# A nanobody against a plant PDS5-like protein

The starting design is a 119-residue nanobody modelled against a helical surface of sister chromatid cohesion protein pds5-like, from Mesangiospermae.

Target: MSSSEQELEEQLKETGNSLLNTPSATDELLKLLDDANDLLDNVEQGPPRSMQDALLPLMKALISNELLRHSDVDVKLSVASCLTQITRITAPDAPYDDERMKV

Starting binder: EVQLVESGGGLVQPGGSLRLSCAASGRTSRTGIFGWFRQAPGQEREFVALIAWAIGWTDYSDSAKGRFTISRDNAKNTVYLQMNSLKPEDTGVYFCAAFPARRPDLAYWGQGTQVTVSS

Predicted starting complex, target first:
Amino acid sequence: MSSSEQELEEQLKETGNSLLNTPSATDELLKLLDDANDLLDNVEQGPPRSMQDALLPLMKALISNELLRHSDVDVKLSVASCLTQITRITAPDAPYDDERMKV
Amino acid sequence: EVQLVESGGGLVQPGGSLRLSCAASGRTSRTGIFGWFRQAPGQEREFVALIAWAIGWTDYSDSAKGRFTISRDNAKNTVYLQMNSLKPEDTGVYFCAAFPARRPDLAYWGQGTQVTVSS
């Protein structure tokens, strides 16, 4: 595993953990989601197990009720963007079951 | 580059239904996010509904929830808004928007279709 992949894994874990403690300020939340989108853009489909594990905090945070049904439209767009990227990364496996997406 | 063309607007009585269509052409991405927004005269454009194309996830404004349904047709590259139980306050120009998944701040907008709900 390259040092750039280790750095990406660390940043994904950090960003995911920060989103699990959702900032109350919308600007801070949007910055974290933008960071998450940039990091996800660097993850290839079918990643190795260490990268899959690095994604778990972010994947959990994104389907929390606070993020999945946030009232701010820019937050909605950023969450949708992150979920779309995660779906690309895990394809052909679904990253979540349909029941979790109905919150 | 994406081009969006809305259709299906018109005059309808309160309680009526309309189905809006948004045909996407150009280099559309099935990883994109699509939405419907509306604007009444003198008002800012407001969010109505959103769909993340690849995953089928949808969300709605409070005013649309329970009455409106956003959907997509992969074969036609088209997004729909089914509007039921229409009220006069739903009157406005309805715009389709496409947001690239990697750059959701870079929206593409259609020209809009007029919806008028009046008795």
């Amino acid at each position: 595993m390259s040092s750039s992949e280790q750095e990406l894994e660390e940043q994904l874990k950090e960003t995911g953990n920060s989103l699990l403690n959702t900032p109350s300020a919308t600007d801070e939340l949007l910055k974290l989601l933008d960071d998450a989108n940039d990091l996800l853009d660097n993850v290839e489909q079918g990643p190795p197990r260490s990268m899959q594990d690095a994604l778990l905090p972010l994947m959990k945070a994104l389907i929390s009720n606070e993020l999945l049904r946030h009232s701010d439209v820019d937050v909605k767009l950023s969450v949708a963007s992150c979920l779309t990227q995660i779906t690309r990364i895990t394809a052909p496996d679904a990253p979540y079951d349909d029941e979790r997406m109905k919150v | 580059e994406v081009q969006l063309v809305e259709s299906g607007g018109g005059l309808v009585q309160p309680g009526g239904s309309l189905r809006l269509s948004c045909a996407a052409s150009g280099r559309t991405s099935r990883t994109g996010i699509f939405g419907w927004f509306r604007q009444a005269p003198g008002q800012e454009r407001e969010f109505v509904a959103l769909i993340a194309w690849a995953i089928g996830w949808t969300d709605y404004s409070d005013s649309a929830k329970g009455r409106f349904t956003i959907s997509r047709d992969n074969a036609k590259n088209t997004v729909y808004l089914q509007m039921n139980s229409l009220k006069p306050e739903d009157t406005g120009v309805y715009f389709c928007a496409a947001f690239p998944a990697r750059r959701p701040d870079l929206a593409y907008w259609g020209q809009g279709t007029q919806v008028t709900v009046s008795s």

Numbering runs sequentially along each chain, without an antibody scheme. Binder Ile33, Phe37, Phe47, Leu50 and Phe99 cover a patch spanning target Val73, Lys76, Leu77, Ala80 and Ser81. CDR2 extends toward target Leu68 and Met101, while CDR3 reaches target Asp41.

All structures are computed, and each change in binding reflects how a structure prediction model rates that variant's interface. Every design mutates the incumbent, the best binder so far.

## The central patch and acidic edge

L50D and T58Y change CDR2, where Leu50 rests against target Lys76 and Leu77, and Thr58 makes a backbone hydrogen bond with target Arg69. Here's my read on the pair: probably a large loss in predicted affinity. The model finds no reliable binding mode. Burying a carboxylate beside leucine could be costly, though the tyrosine may share the blame.

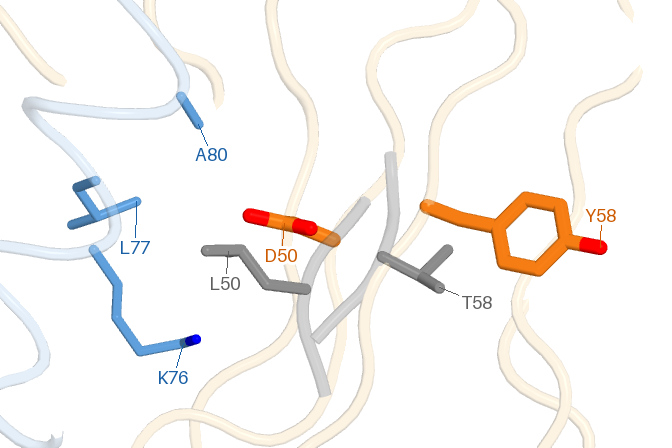
L50D and T58Y near target Lys76, Leu77 and Ala80, with old side chains gray, new ones orange and target residues blue. Dashes in these pictures mark polar contacts in a single prediction; the description keeps to bonds found in a majority of the models.

L50S revisits that leucine, alongside R102S, which replaces the CDR3 arginine salt-bridged to target Asp41. The short version: binding is predicted to be much worse. Again the placement is uncertain, perhaps because serines supply neither the nonpolar bulk nor the charge.

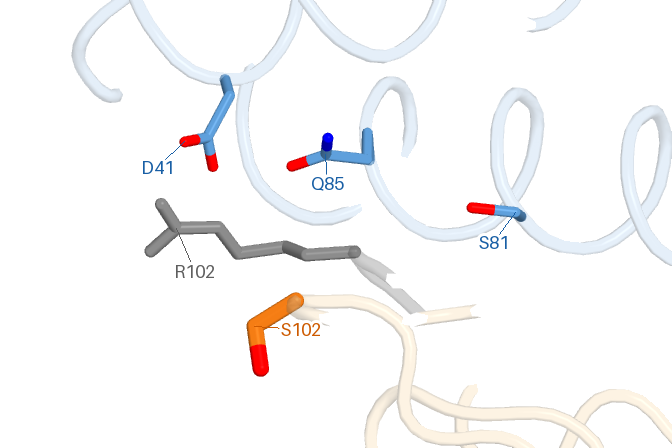
R102S, laid onto the incumbent's pose, near target Asp41, Ser81 and Gln85.

R102L changes that Asp41 partner alone. Carrying it, the binder is expected to attach about as firmly as before. Leucine still touches target Asp41, although binder Leu50 loses target Leu77. The salt bridge seems dispensable, which casts suspicion on position 50 in the earlier designs.

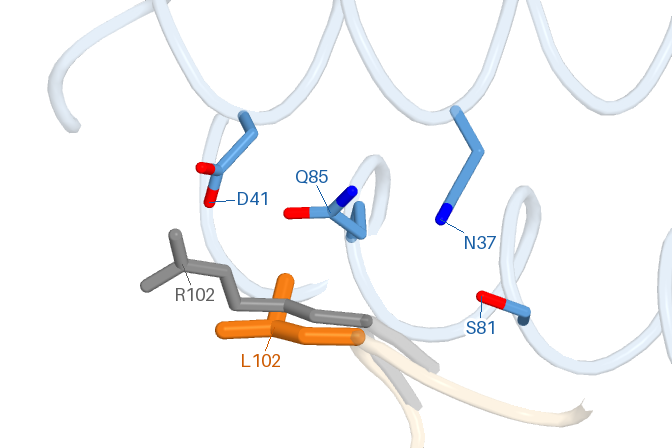
R102L among target Asn37, Asp41, Ser81 and Gln85.

F34Y in CDR1 and D105R in CDR3 replace residues with no consistent target contact. Relative to the incumbent, they make the predicted interaction stronger, and both carry forward. Arg105 forms a salt bridge with target Asp34, while Tyr34 stays out of contact. Binder Ile33 and Pro104 gain target Leu77, and Ala101 leaves target Thr84. Charge complementarity is the likely explanation, but neither mutation is tested alone.

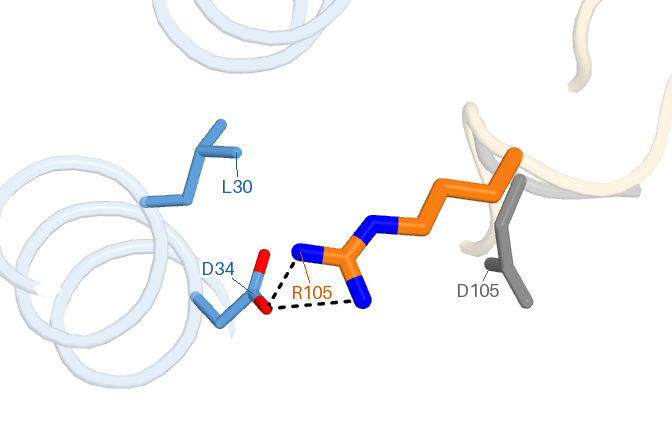
D105R beside target Leu30 and Asp34.

## CDR2 and the Thr84 rim

T58I alters the CDR2 residue whose backbone bonds to target Arg69. My read is a large drop in predicted affinity. The bond disappears, and neighbouring Trp57 trades target Leu68 and Arg69 for Lys76. Isoleucine has the same backbone groups, so the side chain presumably acts indirectly, by repositioning the loop.

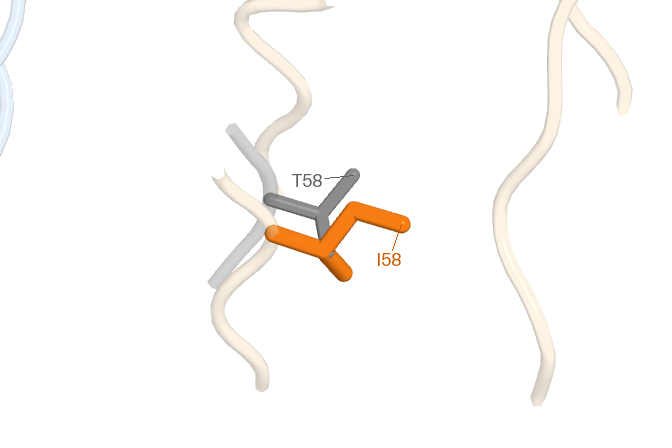
T58I, with no target residue close enough to draw.

D59P replaces the CDR2 aspartate that forms salt bridges with target Arg69 and Lys76. In short, the model expects no real change. Proline only grazes target Lys76, while binder Ile55 shifts from target Thr87 to Pro95 and Met101. Such repacking may offset the lost ion pairs. The incumbent keeps aspartate.

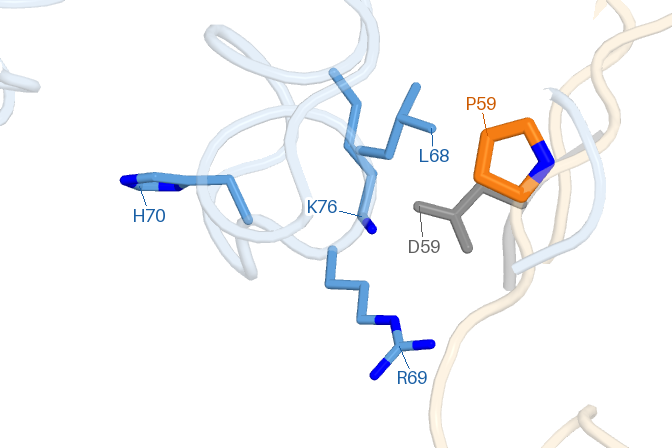
D59P near target Leu68, Arg69, His70 and Lys76.

T31V changes a CDR1 threonine that lies against target Thr84 in the incumbent. With it, the binder is predicted to attach less firmly. Valine makes no lasting contact, though binder Arg105 gains target Asp74. The side chains are similar in shape, so the hydroxyl may matter in this setting.

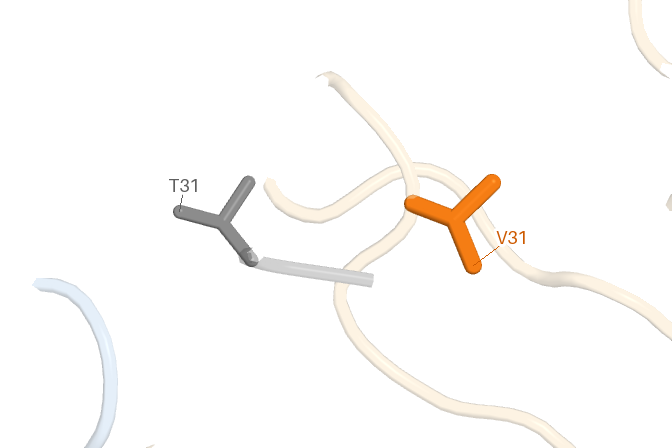
T31V, with the old binder laid onto the new pose and no target residue near enough to draw.

A52N changes a CDR2 alanine that skims target Ala80 and Thr84, and A101S a CDR3 alanine whose backbone bonds to target Ser81. Against the incumbent, the modelled interaction is much weaker. Ser101 keeps its bond, and Asn52 adds hydrogen bonds to target Thr84 and the Ala80 backbone. However, binder Thr31, Ile33 and Thr58 each lose contacts. The new polar groups may not repay their burial and the disturbed packing.

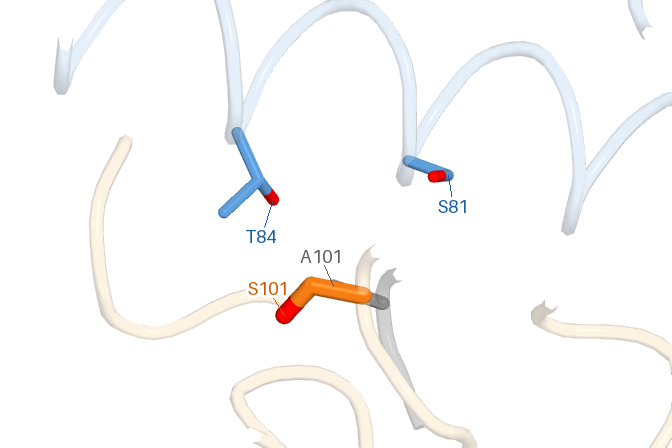
A101S beside target Ser81 and Thr84.

W57I replaces the CDR2 ring lying on target Leu68, Arg69, Ala80 and Met101, while D59E lengthens the acid paired with target Arg69 and Lys76. I read this as a large predicted loss in affinity. Glu59 retains the salt bridges, but Ile57 only brushes target Leu83 and Met101. Binder Thr58 loses its backbone bond, and Arg102 nears the like-charged target Arg88. Lost aromatic coverage is a plausible cause, though it is not isolated.

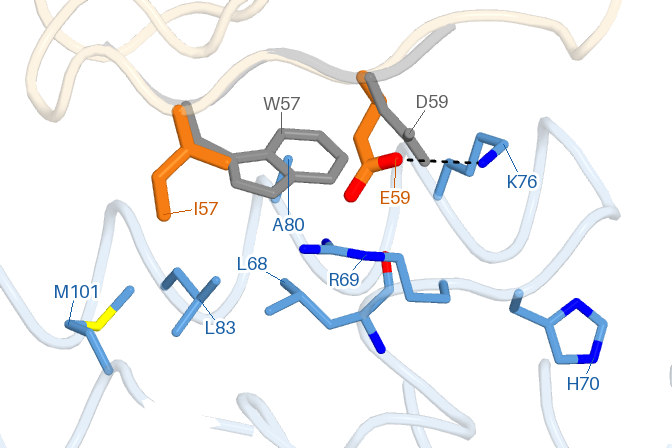
W57I and D59E near target Leu68, Arg69, Lys76, Ala80, Leu83 and Met101.

T31S trims the CDR1 threonine that meets target Thr84. The short version is likely no change in modelled binding. Serine makes only marginal contact there, suggesting that the hydroxyl counts for more than the methyl. Threonine stays.

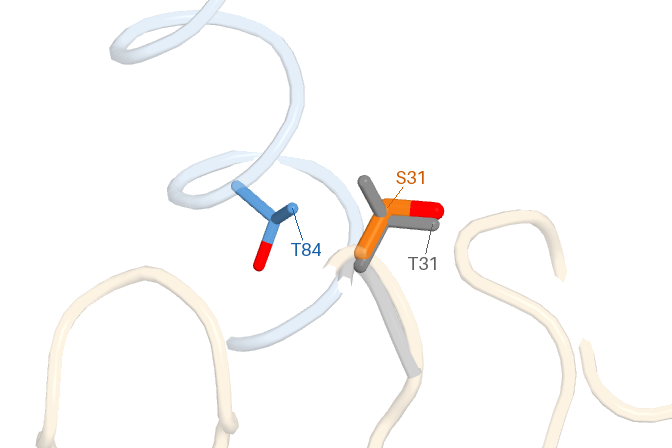
T31S beside target Thr84.

## CDR3 and the surrounding nonpolar contacts

A101V enlarges the CDR3 alanine bonded through its backbone to target Ser81. Carrying it, the binder is expected to attach more firmly, and this becomes the incumbent. Valine nestles against target Ser81, Thr84 and Gln85 and adds a backbone bond to target Asn37. Binder Arg105 gains target Asp74 and Ser78, while Thr31 eases off target Thr84. The extra methyl groups probably fill space that alanine leaves open.

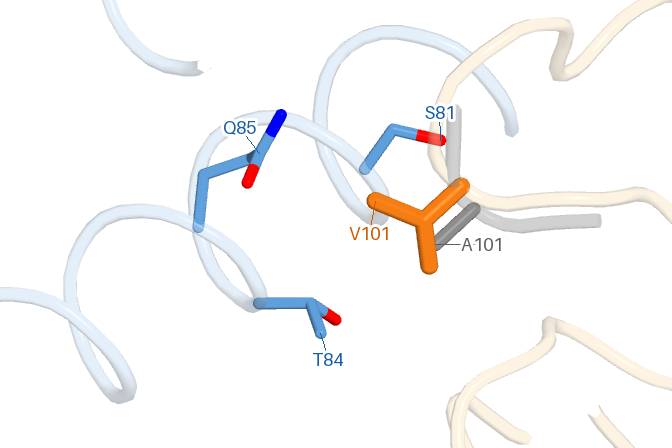
A101V against target Ser81, Thr84 and Gln85.

T31V returns, now with Thr31 only grazing target Thr84, together with R102K at the salt bridge to target Asp41. Relative to the incumbent, the predicted interaction is neither stronger nor weaker, so neither is kept. Lysine preserves the bridge, and Val31 is out of contact. Position 31 may matter less now that binder Val101 covers target Thr84, although lysine could mask a cost.

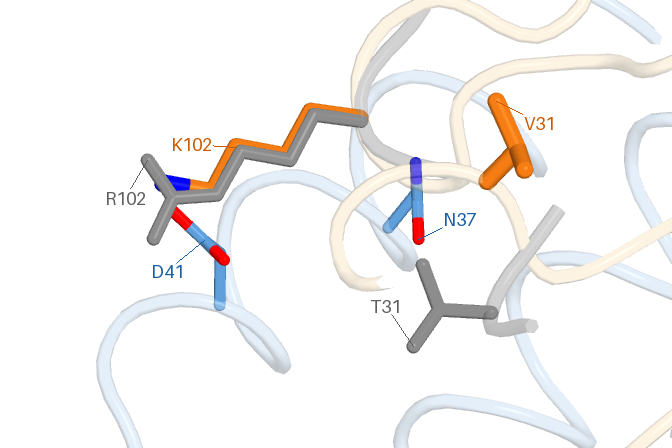
R102K and T31V, with target Asn37 and Asp41.

L50K replaces the leucine on target Lys76 and Leu77, and P104R the CDR3 proline on target Leu77 and Ser81. My read: probably a large loss in computed affinity. No dependable pose emerges. Both mutations bring charge to target Leu77, and Lys50 could also repel target Lys76.

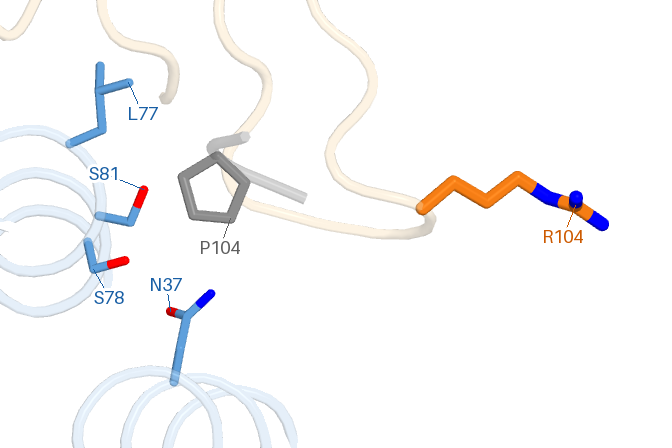
P104R, laid onto the incumbent's pose, near target Asn37, Leu77, Ser78 and Ser81.

W57Y swaps the CDR2 ring covering target Leu68, Ala80 and Met101, while A107S changes a CDR3 residue with no regular target contact. In brief, predicted binding is better, and both join the incumbent. Tyrosine keeps those contacts and adds target Leu83, and Ser107 remains off the interface. Binder Ile55 gains target Thr84, while Leu50 releases target Leu77. The smaller ring may fit better, but a contribution from serine cannot be excluded.

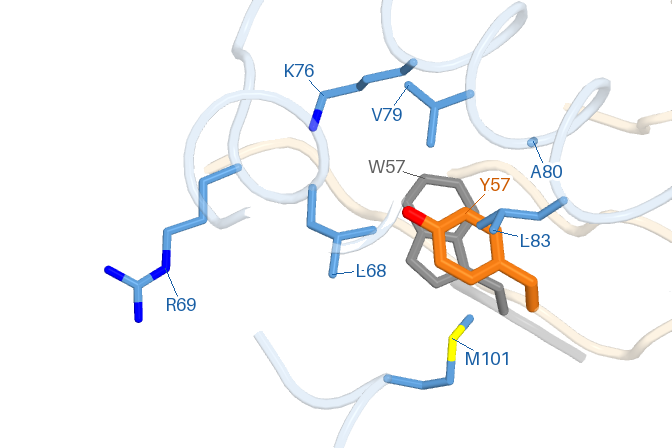
W57Y among target Leu68, Ala80, Leu83 and Met101.

F99L changes the CDR3 phenylalanine resting on target Leu77. With it, the binder is predicted to hold far less firmly. Leucine keeps that contact, yet binder Val101 loses its backbone bonds and framework Phe37 leaves target Val73, even as Arg102 gains a salt bridge to target Asp38. The ring may brace CDR3 in position.

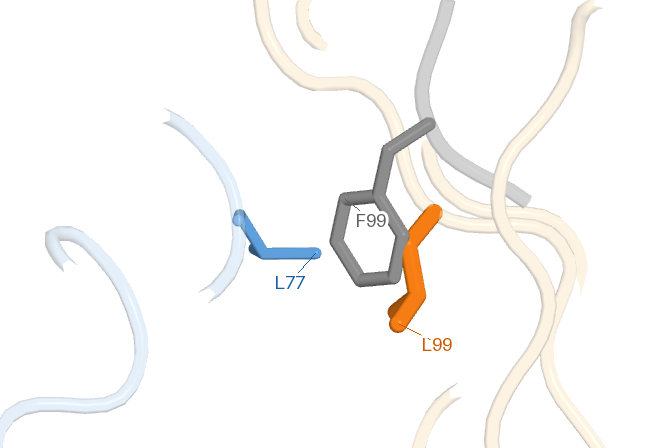
F99L beside target Leu77.

P104I replaces the CDR3 proline against target Leu77 and Ser81. Compared with the incumbent, the modelled interaction is about equally strong, and proline stays. Isoleucine touches the same residues, suggesting that nonpolar contact matters more here than proline's rigidity.

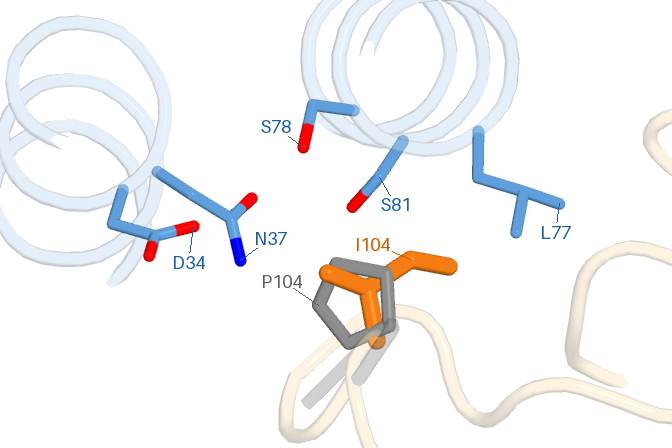
P104I near target Asn37, Leu77, Ser78 and Ser81.

## What the target favors

The best design carries F34Y, W57Y, A101V, D105R and A107S. Its interface is confidently modelled, and its predicted binding is far better than the starting design's.

Final binder: EVQLVESGGGLVQPGGSLRLSCAASGRTSRTGIYGWFRQAPGQEREFVALIAWAIGYTDYSDSAKGRFTISRDNAKNTVYLQMNSLKPEDTGVYFCAAFPVRRPRLSYWGQGTQVTVSS

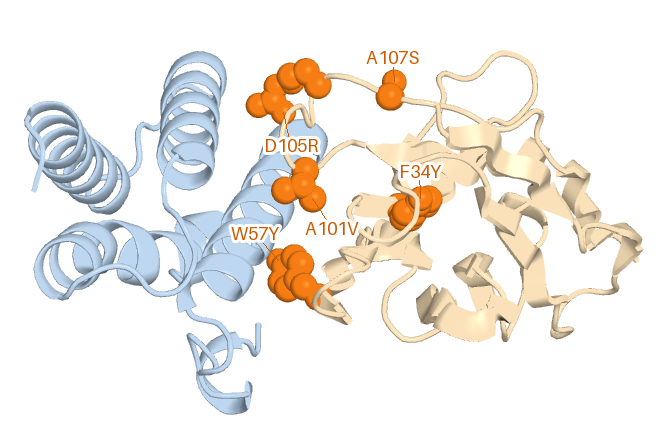
The final complex, with the target pale blue, the binder pale orange and side chains that differ from the start as orange spheres.

The predictions favor nonpolar coverage of target Val73 through Ser81, supplied by binder Ile33, Phe37, Phe47, Leu50, Phe99 and proline or isoleucine at 104. They also favor an aromatic at binder position 57 over target Leu68, Ala80, Leu83 and Met101, valine at 101 against target Ser81, Thr84 and Gln85, and probably arginine at 105 facing target Asp34. The salt bridges from binder positions 59 and 102 each appear replaceable.

They argue against shrinking binder Phe99 to leucine or enlarging Thr58. On the evidence of paired mutations only, they also discourage polar or charged residues at binder position 50, charge at 104, and added polarity at 52 and 101.